# Side-chain swaps in a minibinder against a Peronospora RxLR effector

The target was an RxLR effector protein from Peronospora, or possibly one domain of it.

Target sequence: MDNPEDTMTSWDKKLPVWSKYVEEYNTANPNRKIDEFIVLLGYSGGKVVFKMIQSAKKNPATKEVATALQEKLIRKWLNEKVFPIQIFEIVETGKLEDVLTSPYLPVWTRYLEEYNALSYVRNMDEVDVLLRYYKKGAVFRMLEEAKKDERTKNMAKKWEEQLVRKVLEKEGKIS

Starting minibinder, 81 residues: MKTKMYTFNISPKTVIIAAVRKKPDSDEARVPGLVLDGSKIYVAPKVMSKEDADKLEKIFEKIAKDGKYDTIVEEFDDDDN

Predicted structure:
Amino acid sequence: MDNPEDTMTSWDKKLPVWSKYVEEYNTANPNRKIDEFIVLLGYSGGKVVFKMIQSAKKNPATKEVATALQEKLIRKWLNEKVFPIQIFEIVETGKLEDVLTSPYLPVWTRYLEEYNALSYVRNMDEVDVLLRYYKKGAVFRMLEEAKKDERTKNMAKKWEEQLVRKVLEKEGKIS
Amino acid sequence: MKTKMYTFNISPKTVIIAAVRKKPDSDEARVPGLVLDGSKIYVAPKVMSKEDADKLEKIFEKIAKDGKYDTIVEEFDDDDN
Repeated sequence: MDNPEDTMTSWDKKLPVWSKYVEEYNTANPNRKIDEFIVLLGYSGGKVVFKMIQSAKKNPATKEVATALQEKLIRKWLNEKVFPIQIFEIVETGKLEDVLTSPYLPVWTRYLEEYNALSYVRNMDEVDVLLRYYKKGAVFRMLEEAKKDERTKNMAKKWEEQLVRKVLEKEGKIS
Repeated sequence: MKTKMYTFNISPKTVIIAAVRKKPDSDEARVPGLVLDGSKIYVAPKVMSKEDADKLEKIFEKIAKDGKYDTIVEEFDDDDN
């Protein structure tokens, strides 16, 4: 197996442009720090990088590294003070009805919590994020349905209390 | 901007991920790459012409179709900011 051509018989020979790209880049950039991944993030867009991370997490051998990259990505967003509504848009691509069962719920809700702690912007909550994209009636109906499911009932009650408070504040019934 | 992303599971410990992002109204394409080999990380940002990106995309599609590797292909819209 000392013949490189025999080793590269299937896709490497069919990918001369990509193989050259990968080989030249890694040769010119032997220092493969996580910070280089963050530079790729700025070049590629957050949704692309987030999806790359999620795909890498599906492989058990790369899951731990991919999870570390996810933490690096979140820290970068926090350092740049990216608004939580933008993070929600990046990580949540499903329907409103699926938000409370989304595997990505912890990503943006934890980001929101950390953002509030660092930015001194008080009282932004999960419902504020949802109302940026959905009407309050749709959010209310989703929460009412989610209260019927033991997995989501407690968070649905919490978020519904937030929603009701905002409605009452807007109507001048409470401060 | 329409993005097509390819995940190739090359071996039990090696994953190659490439996304082909073509800018509307220009000849520019961006093809970011991420290679994970166990705990090792390699990144490969690259700008190329749409013509070269099309050739690369055809190669990726052929590899995905061959079935030699467990492959995931995803399409999604992305902001180009």

All structures and outcomes described here were computed, and none was measured.

1. The starting design served as the first parent and received the swaps L34D and K68F. Binder L34, on strand 3, rested against target M52, while loop residue K68 grazed target S10. Computed binding fell sharply, and no reliable complex was predicted. Putting a charge against methionine was probably costly, although the two swaps were not separated. The parent was kept.

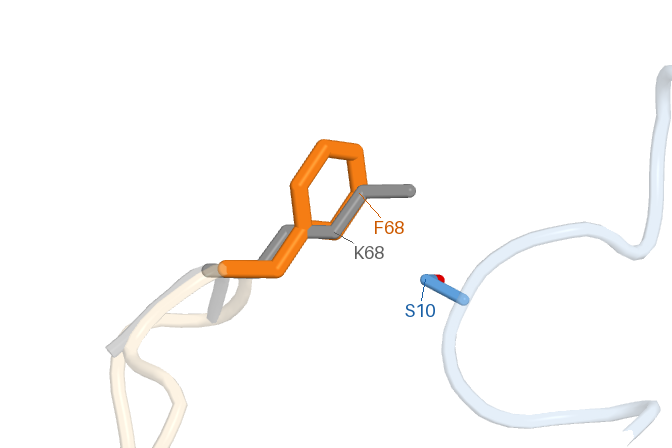
K68F near target S10, overlaid on the parent's pose, with the old side chain gray, the new one orange and target residues blue. Only one of the repeated predictions is pictured each time, with dashes for its possible hydrogen bonds; the text counts only contacts that most of the models share.

2. The next variant paired T7L with G38A. On strand 1, binder T7 lay against target S55 and hydrogen-bonded to it; loop residue G38 skimmed target A61, T62 and V65. The variant badly underperformed in silico and was dropped. It had no dependable pose, but leucine lacks threonine's hydroxyl, so losing that hydrogen bond was a plausible cause.

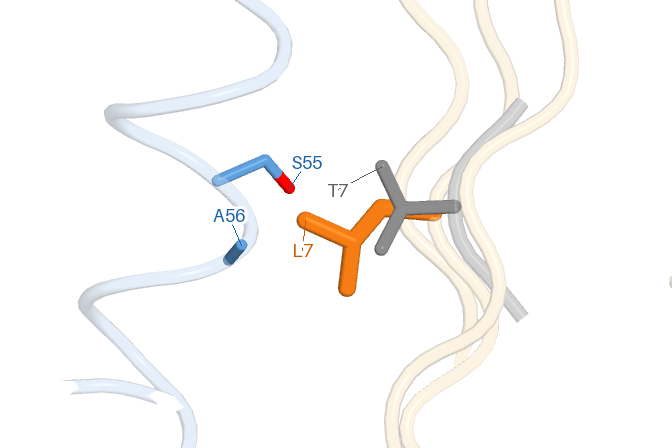
T7L overlaid on the parent's pose, beside target S55 and A56.

3. K13E, I17M, A19D and I63M came together. On strand 2, binder I17 pressed against target M52 and A56, and A19 brushed target V48 and M52. Loop residue K13 grazed target A61 and T62, while helical I63 met target W11 and L15. Computed binding went far down, and the parent stood. No convincing complex emerged; aspartate facing a nonpolar patch was one suspect among several.

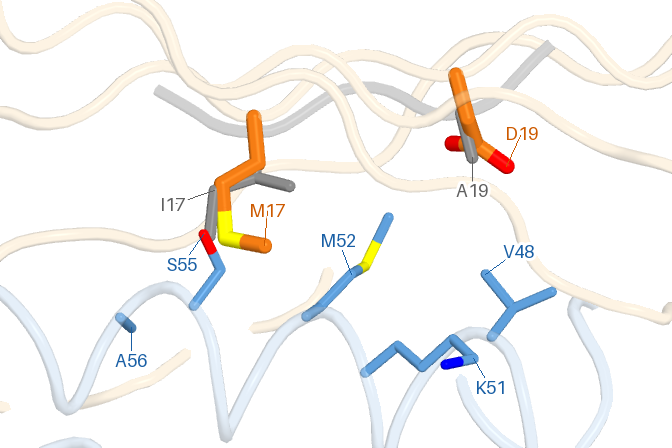
I17M and A19D overlaid on the parent's pose, near target V48, M52 and A56.

4. This variant carried T7E, P12S, V31T and L56F. Binder T7 hydrogen-bonded to target S55. The others made glancing contacts: P12 with target N59 and A61, V31 with target W18, and L56 with target L15 and W18. Computed binding dropped steeply, leaving no trustworthy pose, and the swaps were discarded. A second loss involving T7 suggested that its small polar side chain mattered, without proving it.

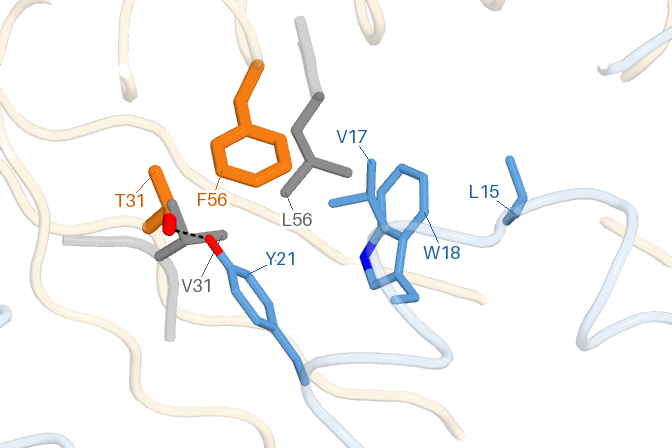
L56F and V31T near target L15, V17, W18 and Y21.

5. F60I replaced a helix residue that leaned on target L15, and E74M replaced a strand 5 residue that just reached target K51 and S55. The variant underperformed by a wide margin in silico and was set aside. With no reliable pose, contacts could not explain the loss, though the aromatic ring may have supported the interface or the binder's own fold.

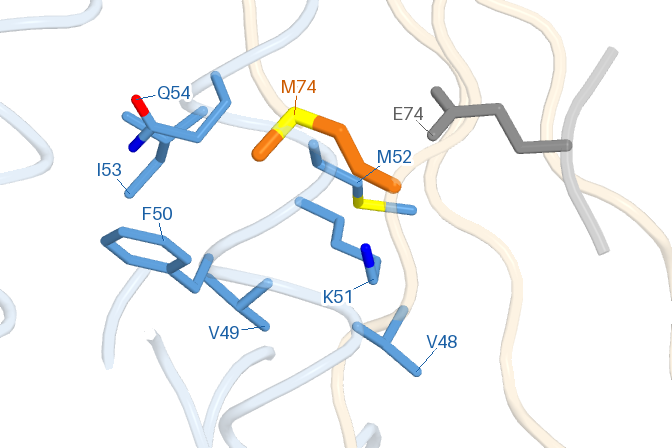
E74M overlaid on the parent's pose, near target K51, M52 and Q54.

6. L36I and F76Y were both conservative swaps. Binder L36, on strand 3, touched target T62, and F76, on strand 5, lay across target K47, V48 and K51. Computed binding hardly moved, so the parent remained. Isoleucine added target V65, whereas tyrosine retained only target K51. The gain and loss may have cancelled.

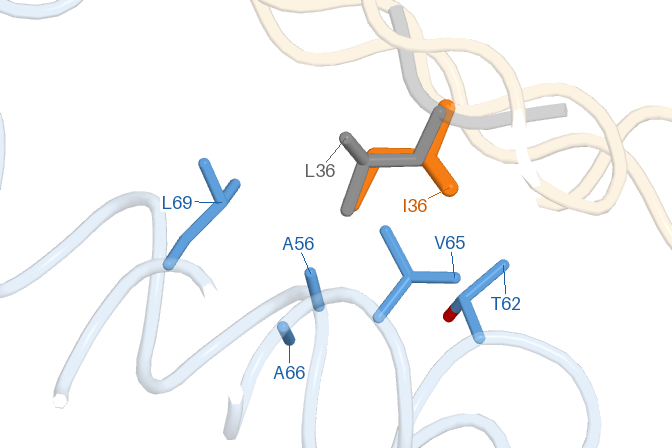
L36I beside target T62, V65 and L69.

7. P45L and V47T both lay on strand 4. Binder P45 contacted target Y25 and Y43 and made a backbone hydrogen bond to target Y21; V47 also touched target Y43. Computed binding went up, and this variant became the parent. L45 now sat against target L40 and Y43, T47 hydrogen-bonded to that tyrosine, and binder P32 gained contact with it too. Binder A44 lost target Y21, and binder I59 lost target L15. Tyrosine offers both a nonpolar ring and polar groups, so the paired swaps probably suited it well, though neither could be credited alone.

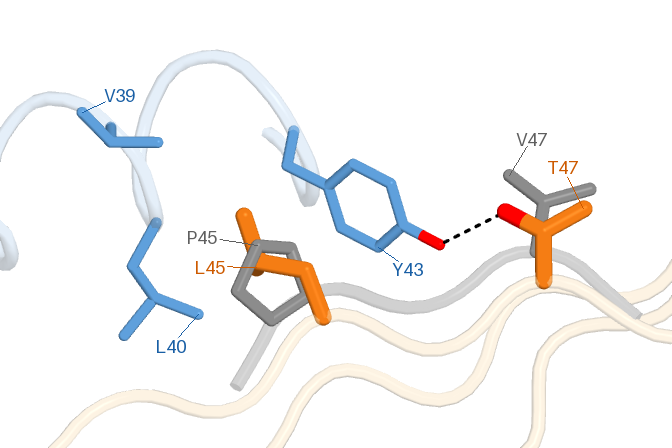
P45L and V47T near target V39, L40 and Y43, with the old binder overlaid on the new pose.

8. L45M and K46A altered the same strand. Binder L45 touched target L40 and Y43, and K46 hydrogen-bonded through its backbone to target Y43. The variant matched the parent in silico and was not adopted. Methionine preserved leucine's contacts and added target V39, suggesting that either nonpolar chain fitted. Alanine kept the backbone bond, which needed no lysine side chain.

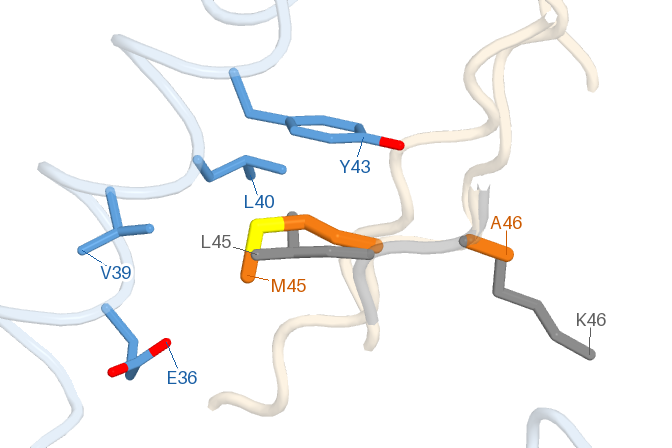
L45M and K46A near target V39, L40 and Y43, with the old binder overlaid on the new pose.

9. I10L, at a site without a lasting target contact, accompanied R30M, P32H and L34V on strand 3. Binder R30 lay against target Y43 and bonded to its backbone, P32 nestled among target Y43, S44 and M52, and L34 met target L40 and M52. Computed binding plunged, and the parent was retained. No credible pose remained, perhaps because a closely fitted strand had changed in both shape and hydrogen bonding.

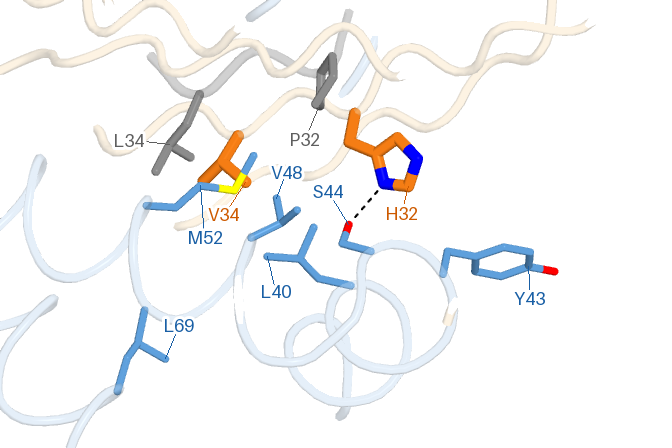
P32H and L34V near target L40, Y43, S44 and M52.

10. S39I changed a loop residue that grazed target V65, and K46H changed the residue whose backbone bonded to target Y43. The variant underperformed in silico and was dropped. Yet I39 settled against target V65, H46 kept its bond and reached target W18, and binder I16 gained target L15. These added contacts did not explain the decline.

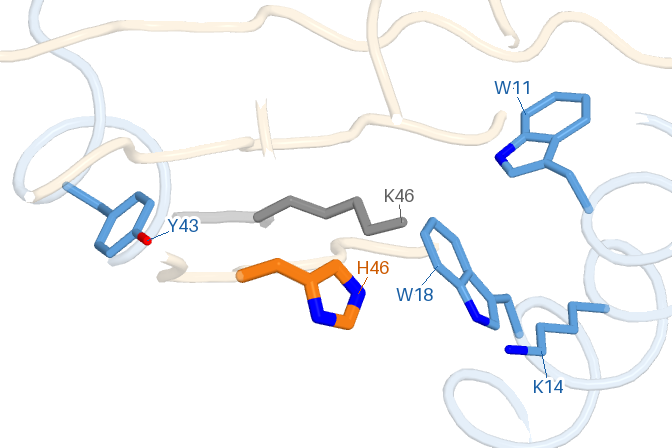
K46H with target W11, K14, W18 and Y43.

11. F8M and D78S followed. Binder F8, on strand 1, had no consistent partner, and D78, on strand 5, only skirted target S44, K47 and V48. Computed binding was essentially unchanged, as was the choice of parent. M8 found no steady partner either, and S78 stayed at the fringe, so both sites probably contributed little here.

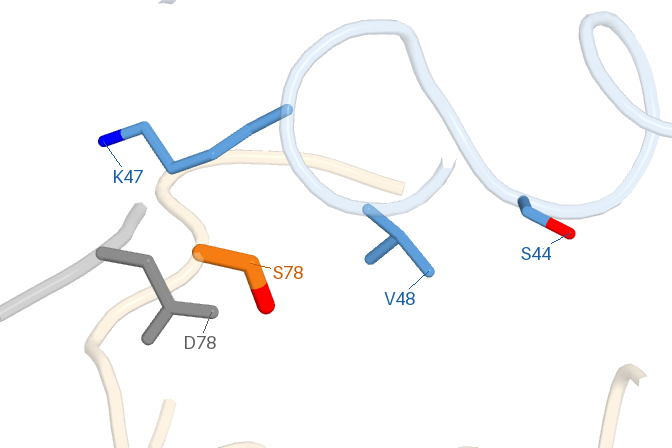
D78S near target S44, K47 and V48.

12. A19G, R21Q, Y42R and I72L were combined. On strand 2, binder A19 brushed target V48 and M52, while R21 touched target S44 and V48 and bonded to the serine's backbone. Binder Y42 rested on target S19, and I72 grazed target S55 and K58. The variant ran level in silico, and the parent stayed. Q21 kept the hydrogen bond but lost target V48, and the other new residues made only faint contacts. Arginine's charge therefore seemed dispensable at position 21.

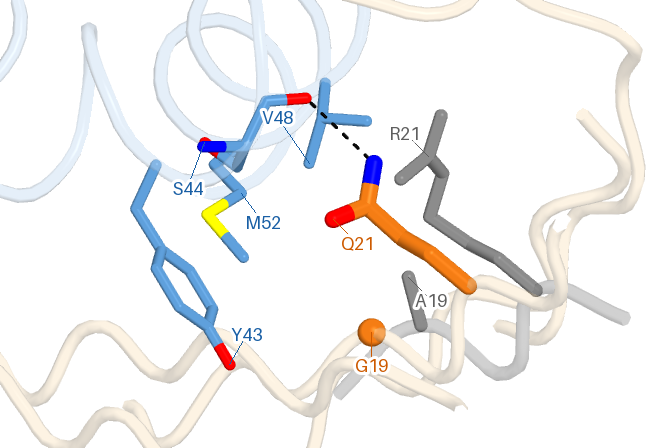
R21Q and A19G near target Y43, S44, V48 and M52.

13. The swaps here were F8W, V31I, G33V and L45E. Binder F8 lacked a steady partner, V31 skimmed target Y43, G33 skimmed target L40 and M52, and L45 sat against target L40 and Y43. Computed binding went down, and the variant was discarded. In a shifted pose, W8 reached target W11 and L15, V33 met target W18, and E45 kept target L40 and bonded to target S44. However, binder positions 32, 45 and 46 all lost target Y43. Giving up that cluster likely outweighed the gains, consistent with position 45 favoring leucine or methionine.

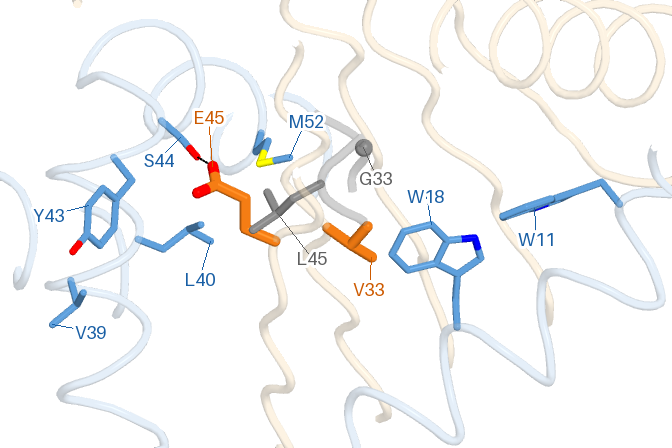
L45E and G33V near target W18, L40, Y43 and S44.

14. A18M, G33A, L34A and G38S came next. Binder L34 pressed on target L40 and M52, which G33 merely brushed; G38 grazed target A61 and V65, and A18 had no regular partner. The variant heavily underperformed in silico and was not kept. The pose moved, and M18 reached target W11 and W18, but A34 scarcely touched target M52. Binder V15, I17 and R30 lost their packing against target T62, A56 and Y43, respectively. As in variants 1 and 9, losing leucine's nonpolar bulk at position 34 was a likely cause.

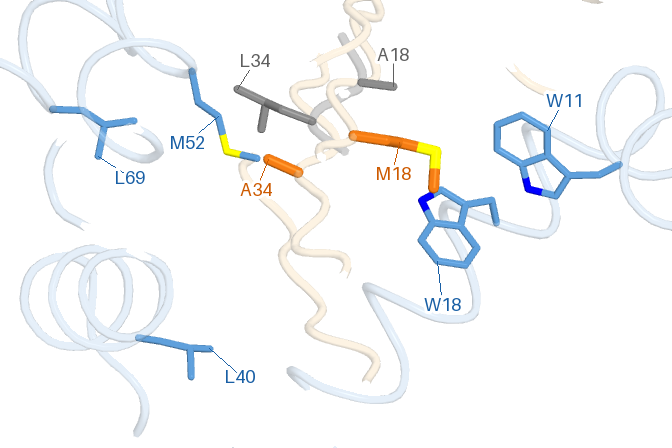
L34A and A18M near target W11, W18, L40 and M52.

15. R21I, G33I, V43I and I63L were introduced together. Binder R21 touched target S44 and V48 and bonded to the serine's backbone, while G33 brushed target L40 and M52. Binder V43, on strand 4, met target E36 and L40, and I63 had no stable contact in this parent. The variant outperformed the parent in silico and replaced it. I21 kept both neighbors without the hydrogen bond, and I43 kept valine's partners. I33 and L63 only grazed target W11 and M8, respectively, and binder L34 lost target L40. The contacts gave no clear explanation, though isoleucine favors strands and may have steadied the sheet.

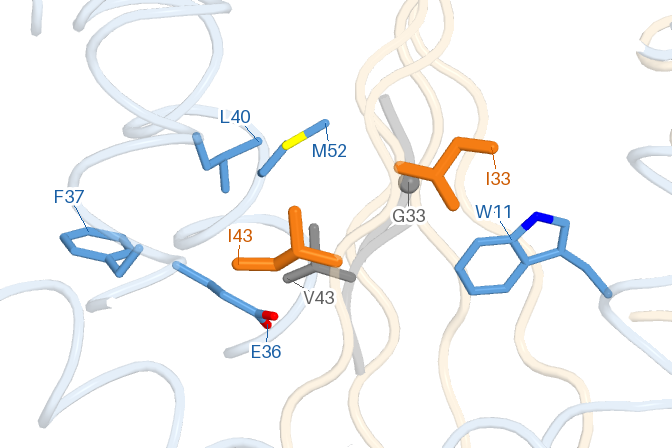
V43I and G33I near target W11, E36, L40 and M52.

16. L36I returned alongside Y42L. Binder L36 touched target T62, and Y42, on strand 4, touched target S19. Computed binding held steady, and the parent was kept. I36 again added target V65, but the pose shifted and binder I41 lost that same partner. L42 moved to target Y21 and V22, and binder F8, T14 and I16 gained contacts. The interface seemed to have rearranged without net benefit.

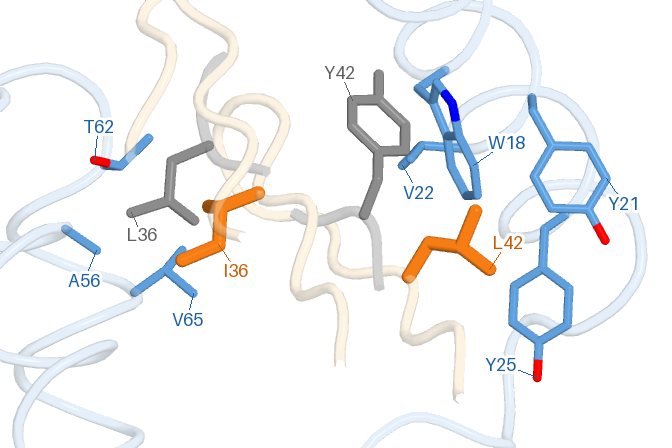
L36I and Y42L near target Y21, V22, T62 and V65.

The best design was variant 15, carrying R21I, G33I, V43I, P45L, V47T and I63L. Its computed binding was far above that of the start, and its predicted interface was well defined.

Final sequence: MKTKMYTFNISPKTVIIAAVIKKPDSDEARVPILVLDGSKIYIALKTMSKEDADKLEKIFEKLAKDGKYDTIVEEFDDDDN

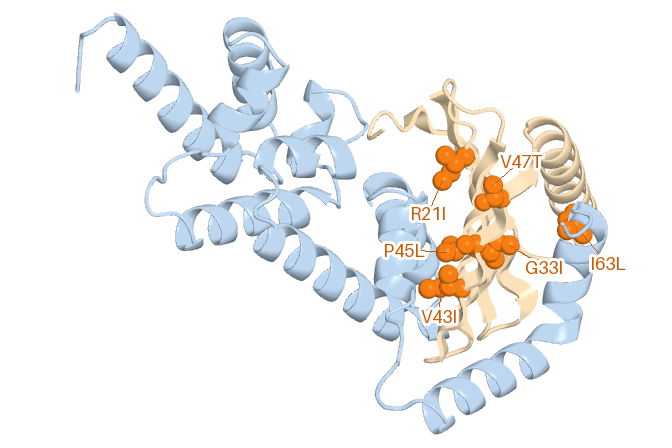
The final complex, with the target pale blue, the binder pale orange and side chains that differ from the start as orange spheres.

The predictions favored a binder that laid nonpolar strand residues against the target's helices. Binder M5, I17, P32 and L34 surrounded target M52, I21 and F76 covered target V48, and I43 and L45 met target L40. Target Y43 was held by packing from binder R30, P32 and L45 and by hydrogen bonds from R30, T47 and the K46 backbone. Binder T7 and N9 supplied polar partners for target S55 and N59.

The favored side chains were leucine at binder position 34, threonine at 7, and leucine or methionine at 45 together with threonine at 47. Positions 21, 36 and 42 were more tolerant. Although every swap was tested alongside others, the predictions argued against shrinking L34, replacing T7, placing acidic side chains at 19, 34 or 45, or trading the hold on target Y43 for contacts around target W11 and W18.